Substitutions in a minibinder against Bacillaceae shikimate kinase

Target, shikimate kinase from Bacillaceae: MKTLYLIGFMGSGKSTVGQLLHHDTGASYLDTDQMVVEKYGEIAAIFQREGELQFRHYETDVLKQVPEKDYIVSTGGGIVERKENMAFLKDRGFVIYLDTSFAEITQRLGNDTSRPLWGKAEPDKKELYQRRRERYLEVADMTIATDGKTPQEITAEILHRLD

Starting binder: MRKSDEEIRAAAFEVIARLEAKAREQGGVTRRDFDDLVRRLARRLGRSPDDDAVISLAEWGAMYAVDGSDMDDLQYGIRKFRERQ

The two are predicted to dock like this:
Amino acid sequence: MKTLYLIGFMGSGKSTVGQLLHHDTGASYLDTDQMVVEKYGEIAAIFQREGELQFRHYETDVLKQVPEKDYIVSTGGGIVERKENMAFLKDRGFVIYLDTSFAEITQRLGNDTSRPLWGKAEPDKKELYQRRRERYLEVADMTIATDGKTPQEITAEILHRLD
Amino acid sequence: MRKSDEEIRAAAFEVIARLEAKAREQGGVTRRDFDDLVRRLARRLGRSPDDDAVISLAEWGAMYAVDGSDMDDLQYGIRKFRERQ
Repeated sequence: MKTLYLIGFMGSGKSTVGQLLHHDTGASYLDTDQMVVEKYGEIAAIFQREGELQFRHYETDVLKQVPEKDYIVSTGGGIVERKENMAFLKDRGFVIYLDTSFAEITQRLGNDTSRPLWGKAEPDKKELYQRRRERYLEVADMTIATDGKTPQEITAEILHRLD
Repeated sequence: MRKSDEEIRAAAFEVIARLEAKAREQGGVTRRDFDDLVRRLARRLGRSPDDDAVISLAEWGAMYAVDGSDMDDLQYGIRKFRERQ
């Protein structure tokens, strides 16, 4: 089985769906952010000490270490920020985009306090969402709409469509 | 006064660390904590606490501190602040 890559925004369910796919298929599980942590240290510390560009290099490094077969891989939301990563994803594995609407992504970020907090930042968050969504769609082999679905339903849909 | 990339990043992470510690200590973050975050960011950056760019950066920081939002999203917020100086 070709390695399956899960892409999408944070809050789209990549990790939960990835774990369910691992359980249901028996394929091994990797998370690219955890791979960075294990090899290079805590991500917040990397950003703080070394900046975003260095984190992107580490992210690419671990992505390229993923085996070609028999893995389920959850990726960070920014995996598509580098074109080199997009090229790798297009060439190596089967890419599944978990397509969660902006409304649902922002709703999952909290209750009472989250809504007021998005006032000034919301246009920028929406811009980021739209730009990355274009890139996710560009690299995806399969797109799964996730709004209103449980992780179990999403996983079942993926497995059905892979048949 | 235009702040360097390193100064903006340092200010953001310092304030986020305070908010994370407070959230852990009391099981959440209040409106007063957010308003304090805005004031601290404004002071560190030499800006007004009424500045939309400062408030926006505080919102990204608070989201990270409360929900464990992707660090990548927070970094995007920092970049937008830098661009608007």

All structures and changes in binding described here are computed, not measured.

1. The first design is S56L/M71I, with the starting binder as the reference. Ser56, in binder helix 3, lies against target Lys120 and Ala121, while Met71, in helix 4, rests on target Ile43, Ala44 and Phe47. The variant is predicted to bind far worse than the reference, and no reliable complex emerges. Leucine may crowd a spot suited to serine, or branched isoleucine may fit less well than flexible methionine.

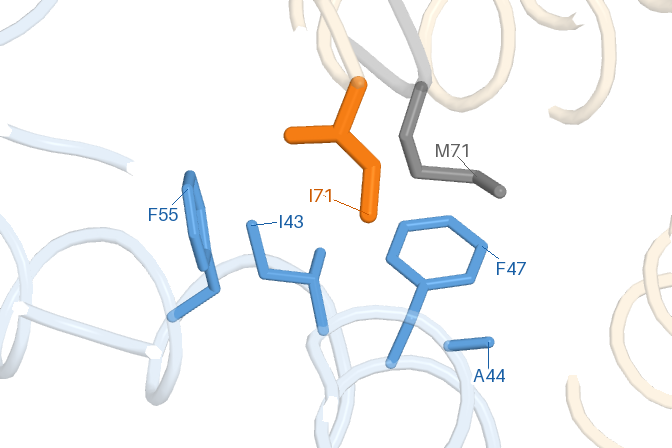
M71I beside target Ile43, Ala44, Phe47 and Phe55, with the old side chain gray, the new one orange and target residues blue. Throughout, dashed lines are the polar contacts of just the one model drawn; only those that persist from model to model count as bonds in the text.

2. M71E/Q75H changes Met71 and its helix 4 neighbor Gln75, which leans on target Phe47 and Glu52. Predicted affinity: much worse, with no trustworthy placement on the target. Putting a carboxylate on the hydrophobic patch beneath Met71 is a plausible cause, though the histidine could contribute.

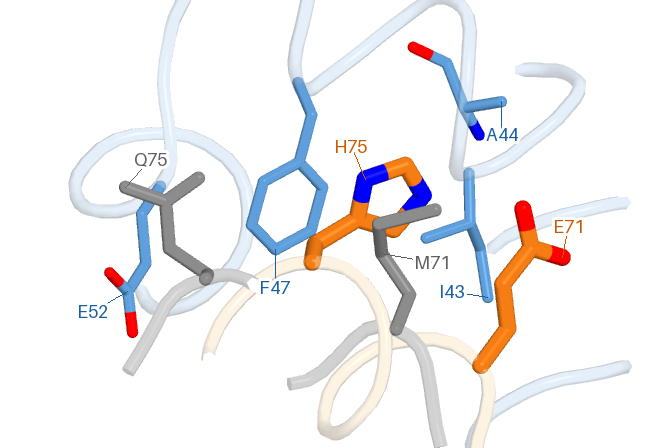
M71E and Q75H with target Ile43, Ala44, Phe47 and Glu52.

3. S56Y/E59Y alters helix 3 at Ser56 and Glu59. The glutamate lies along the target from Leu117 to Ala121 and hydrogen-bonds to the backbone of Gly119, Lys120 and Ala121. As a result of these substitutions, much predicted affinity is lost, and the binding mode becomes uncertain. Tyrosine probably cannot replace a carboxylate's hold on backbone amides, and the rings may be too bulky here.

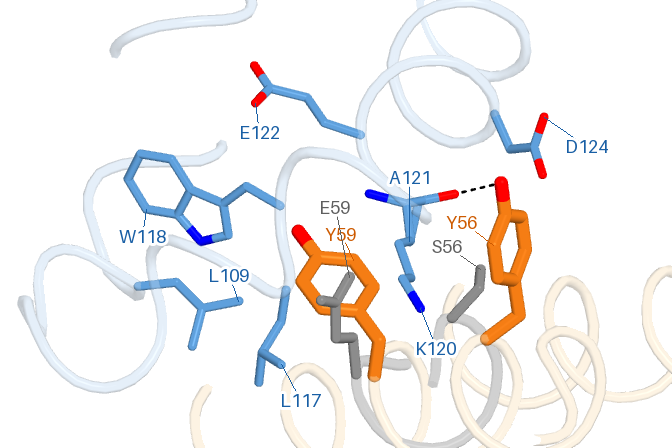
S56Y and E59Y near target Leu117, Trp118, Lys120 and Ala121.

4. M71I/R79K returns to Met71 and also replaces Arg79, which forms a salt bridge from helix 4 to target Glu52 but sits near the like-charged target Arg131. For this variant, computed affinity holds about steady, and the reference stays. Ile71 covers the same patch as methionine, Lys79 makes no lasting contact, and binder Met63 picks up target Leu109. The Glu52 bridge seems dispensable, perhaps because nearby repulsion offsets it. Since Ile71 can be accommodated, suspicion in design 1 shifts toward S56L.

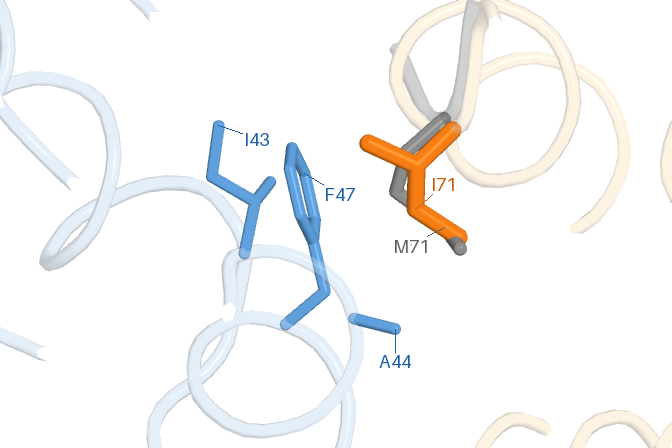
M71I against target Ile43, Ala44 and Phe47.

5. In F13T/S69L, the residues replaced are Phe13 of helix 1, which sits on target Phe47 and Gln48, and Ser69, which grazes target Met10 from the loop before helix 4. This binder is expected to stick less well than the reference. Thr13 only brushes Gln48, while Leu69 settles onto Met10 and binder Arg9 onto target Phe47. Threonine may be too small and polar for the site, although the loop substitution could also carry a cost.

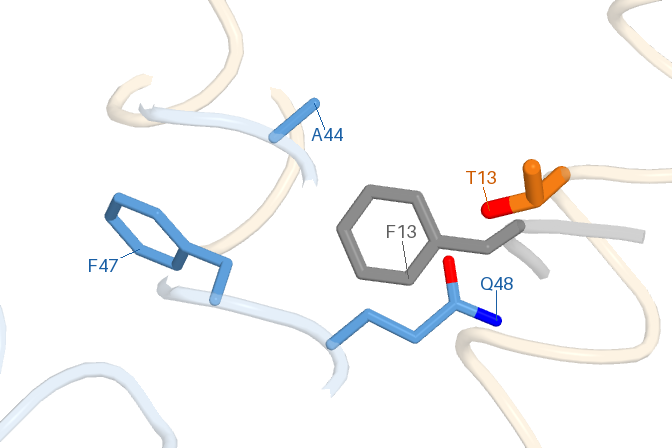
F13T with target Ala44, Phe47 and Gln48.

6. G68M/Y76K replaces loop Gly68, in light contact with target Met10, and Tyr76 of helix 4, which lies on target Asp124 and Leu128 and hydrogen-bonds to Glu127. Modelled affinity: sharply reduced, with no dependable complex. Lysine might suit the nearby acids, but it lacks the ring's broad packing surface. Methionine may separately strain the loop.

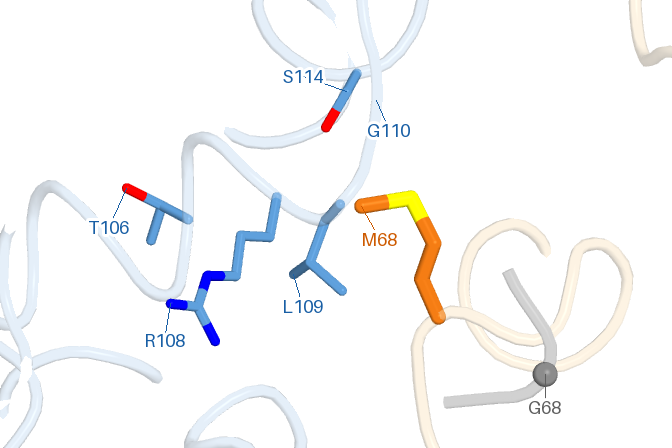
G68M overlaid on the reference pose, near target Arg108, Leu109, Gly110 and Ser114.

7. F13L/D67K revisits Phe13, on target Phe47 and Gln48, along with loop Asp67, which skims target Met10 and Leu109. With these substitutions, predicted affinity is gained, and this design becomes the reference. Leu13 packs against Gln48, binder Arg9 lies on target Phe47, and Lys67 just reaches Met10. Leucine keeps packing that threonine lost, so an aromatic ring seems unnecessary. The contacts do not explain the gain, however, and it could come from either substitution or both.

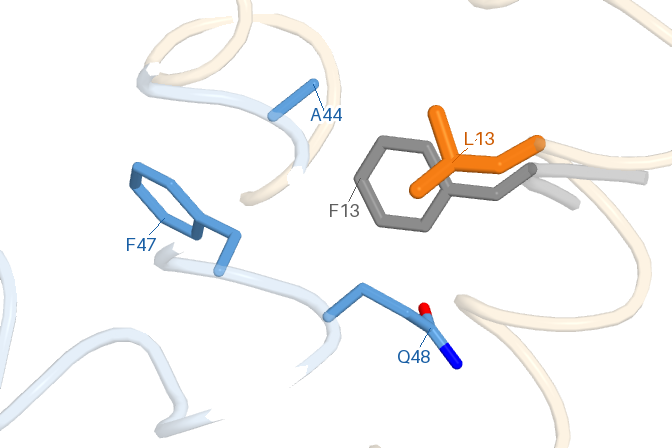
F13L with target Ala44, Phe47 and Gln48.

8. A62G/Y76K pairs the lysine at position 76 with a change to Ala62, which lightly touches target Leu117 from helix 3. Tyr76 is the ring on target Asp124 and Leu128. The variant's computed affinity declines steeply, and its position on the target is unresolved. Y76K has now fared badly with different partners, which suggests the tyrosine matters, though glycine could also weaken helix 3.

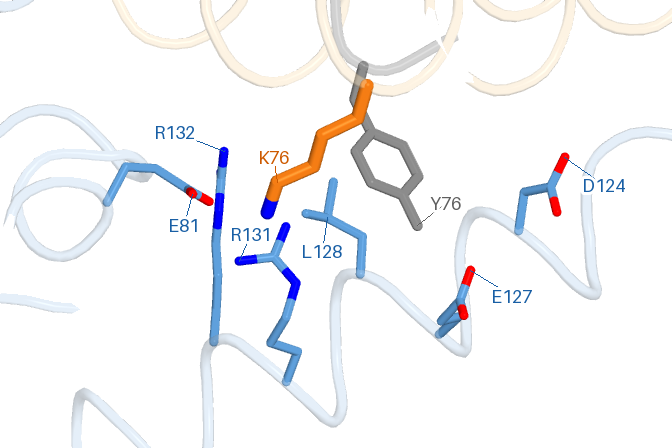
Y76K overlaid on the reference pose, among target Asp124, Glu127, Leu128 and Arg131.

9. K67R/Q75L changes Lys67, at the edge of target Met10, and Gln75, against target Phe47 and Glu52. This binder is predicted to hold the target far more weakly than the reference, with no convincing arrangement. K67R conserves the charge at a marginal contact, so Q75L is the likelier cause. Glutamine may suit the boundary between an aromatic ring and an acid better than a wholly nonpolar side chain.

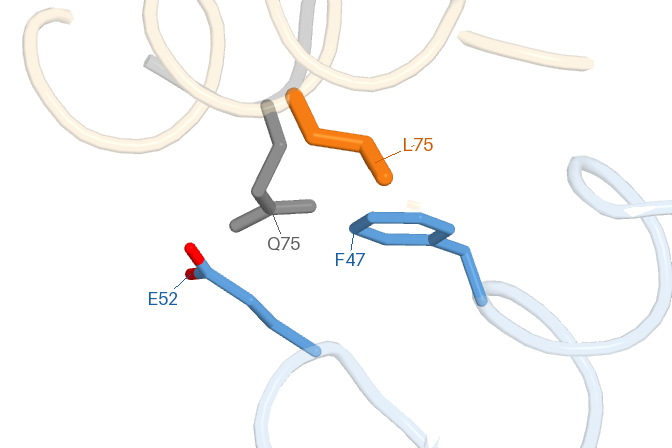
Q75L overlaid on the reference pose, beside target Phe47 and Glu52.

10. R9M/M63R exchanges residue types between helices 1 and 3. Arg9 lies on target Phe47 and hydrogen-bonds to its backbone, and Met63 rests on target Trp118. Expected affinity: greatly diminished, with no reliable docking. Methionine cannot donate arginine's hydrogen bond, and Arg63 brings a charge to a nonpolar contact, so either could be responsible.

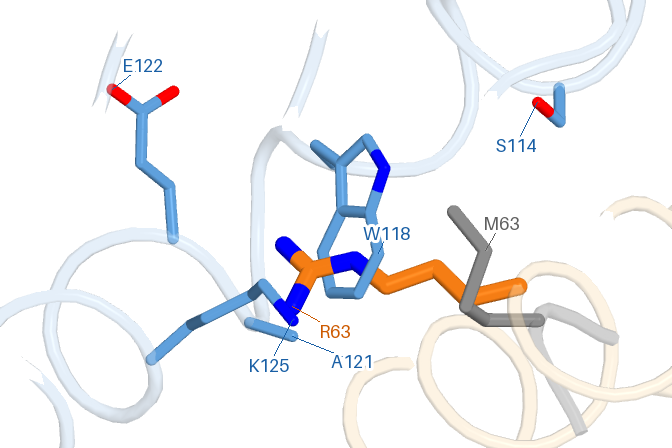
M63R overlaid on the reference pose, near target Ser114, Trp118, Ala121 and Lys125.

11. D72S/R79L removes charges from helix 4. Asp72 forms salt bridges with target Arg56 and Arg132, despite lying near Glu52, and Arg79 pairs with that same glutamate. The substitutions cost a great deal of predicted affinity and leave the complex ill defined. Because design 4 gave up the Arg79 bridge without a net penalty, losing the aspartate is the more probable reason, although Leu79 is not tested alone.

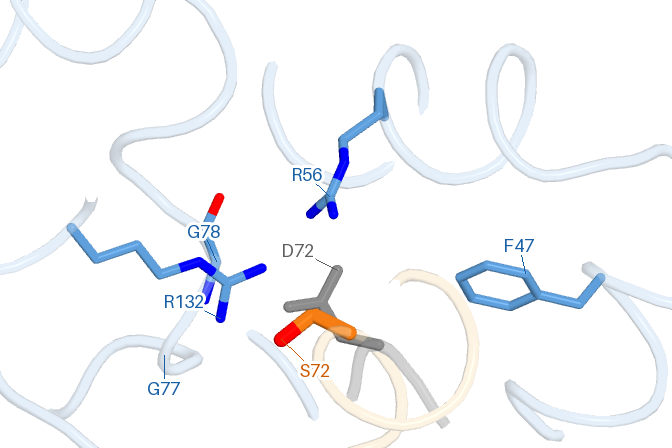
D72S overlaid on the reference pose, with target Phe47, Arg56 and Arg132.

12. G68Q/D73E changes loop Gly68, which grazes target Met10 and Leu109, and Asp73 of helix 4, which in the current reference pairs with target Arg132. For this variant, modelled affinity improves, and it takes over as the reference. Glu73 bridges to target Lys125 instead, Gln68 only brushes Met10, and binder Tyr76 gains a hydrogen bond to the backbone of target Asp124. The longer acid may reach Lys125 more comfortably, but the credit cannot be divided. Position 68 evidently need not be glycine, which points further toward Y76K in design 6.

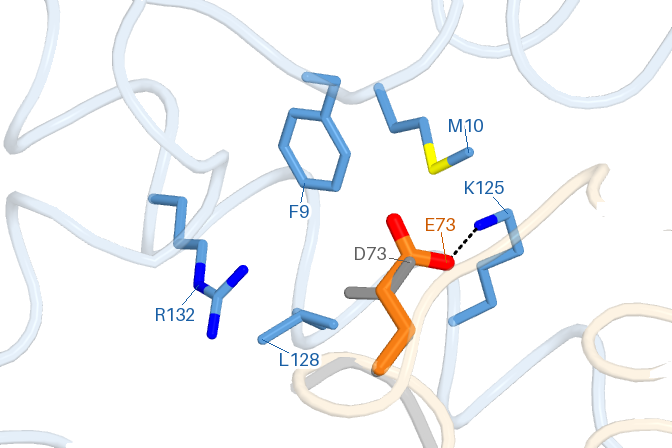
D73E with target Lys125, Leu128 and Arg132.

13. R31Y/S56L combines a change at Arg31, a helix 2 residue with no lasting target contact, with another at Ser56, beside target Lys120 and Ala121. The binder is predicted to stick much less well than the reference, and no credible complex forms. Every design that enlarges Ser56 has fared this way, suggesting that space is tight there, although each carries a second substitution.

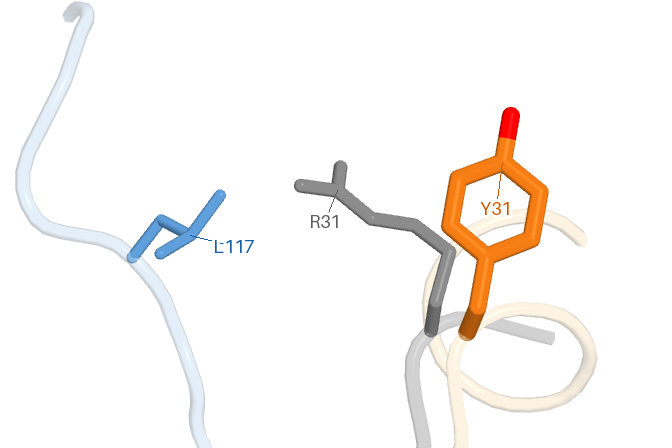
R31Y overlaid on the reference pose, with target Leu117.

14. I55L/E73K replaces Ile55, which lies against target Lys120 from helix 3, and Glu73, the partner of target Lys125. Computed affinity: far lower, with the binder's placement in doubt. The isoleucine change is mild, whereas Lys73 would face target Lys125 and Arg132, so charge repulsion is the natural inference.

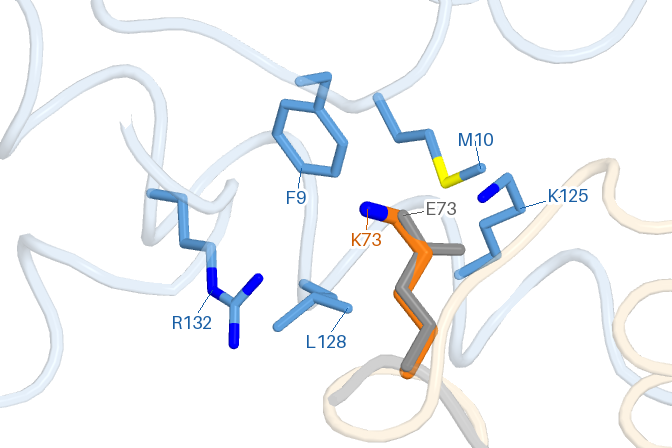
E73K overlaid on the reference pose, near target Lys125, Leu128 and Arg132.

15. M63E/M71A alters Met63, on target Trp118, and Met71, on target Ile43, Ala44 and Phe47. As a result, predicted affinity falls heavily, and no well-defined complex remains. Glutamate is probably a poor partner for the tryptophan, and alanine would leave bare much of the patch that methionine or isoleucine covers. The effects cannot be separated.

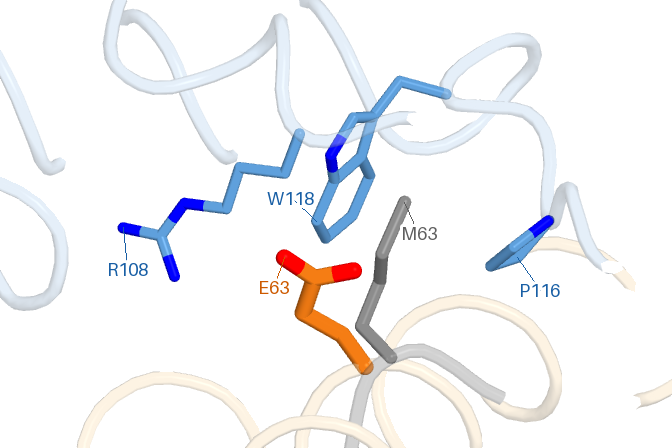
M63E overlaid on the reference pose, near target Arg108, Pro116 and Trp118.

16. R9K/R84A acts near both ends of the binder. Arg9 hydrogen-bonds to the backbone of target Phe47 and now lies across Phe47 and Gln48, while Arg84 in helix 4 pairs with target Asp124. The variant's expected affinity declines greatly. Lys9 keeps the hydrogen bond but loses the packing, and Ala84 makes no sustained contact. Arginine's flat guanidinium may cover this surface better than lysine can, though the missing salt bridge could matter as much.

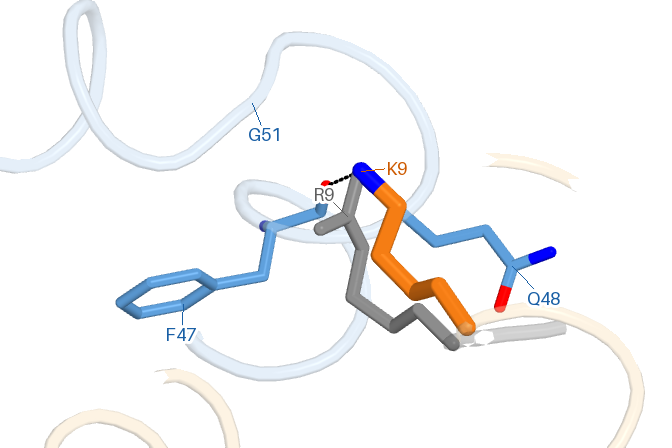
R9K with target Phe47, Gln48 and Gly51.

17. E59Q/D72N turns acids into amides. Glu59 holds the target backbone from Gly119 to Ala121, and Asp72 bridges target Arg56 and Arg132. This binder is predicted to bind far worse than the reference. Gln59 still follows the same stretch, hydrogen-bonding to the backbone of Leu117, Trp118, Lys120 and Ala121, while Asn72 retains only a hydrogen bond to Arg56. The lost salt bridges are a likely cause, in keeping with design 11, but neutral Gln59 may also hold the backbone more weakly.

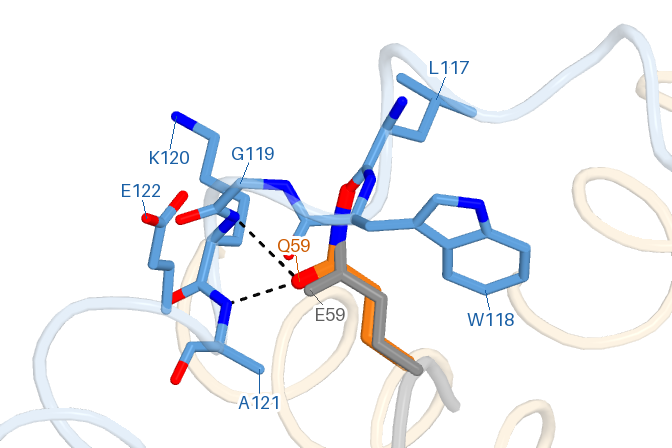
E59Q along target residues Leu117 to Glu122.

The best binder is design 12, which carries F13L/D67K/G68Q/D73E. It is predicted to bind far better than the starting binder, with a confidently modelled interface.

Final binder: MRKSDEEIRAAALEVIARLEAKAREQGGVTRRDFDDLVRRLARRLGRSPDDDAVISLAEWGAMYAVKQSDMDELQYGIRKFRERQ

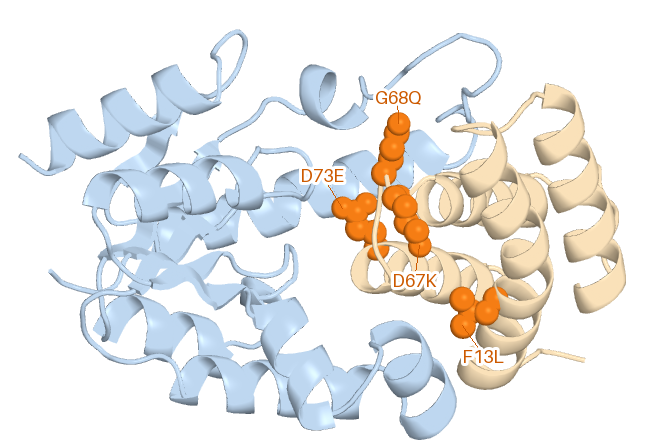
The whole final complex, with the target pale blue, the binder pale orange and the side chains that differ from the start as orange spheres.

Since the substitutions all come in pairs, preferences at single positions are inferences. On binder helix 4, the predictions favor acids facing the target's basic residues: Asp72 for Arg56 and Arg132, and Glu73 for Lys125. They also favor a sizable hydrophobe, methionine or isoleucine, at position 71 over target Ile43, Ala44 and Phe47, with Gln75 beside it and Tyr76 on target Asp124 and Leu128. Binder Arg84 pairs with target Asp124 and is best kept, whereas the bridge from Arg79 appears optional.

On helix 3, the favored set is a small Ser56, Glu59 against the target backbone at Gly119 to Ala121, and Met63 on target Trp118. Binder Asp52, Trp60, Asp70 and Lys80 also make contact but are never varied. On helix 1, the predictions favor Arg9 and a hydrophobe such as Leu13 near target Phe47 and Gln48, and the lightly engaged loop accepts Lys67 and Gln68. They argue against bulk at binder position 56, charge at 63 or 71, very small side chains at 13 or 71, lysine at 76, and neutralizing or reversing the acids at 59, 72 and 73.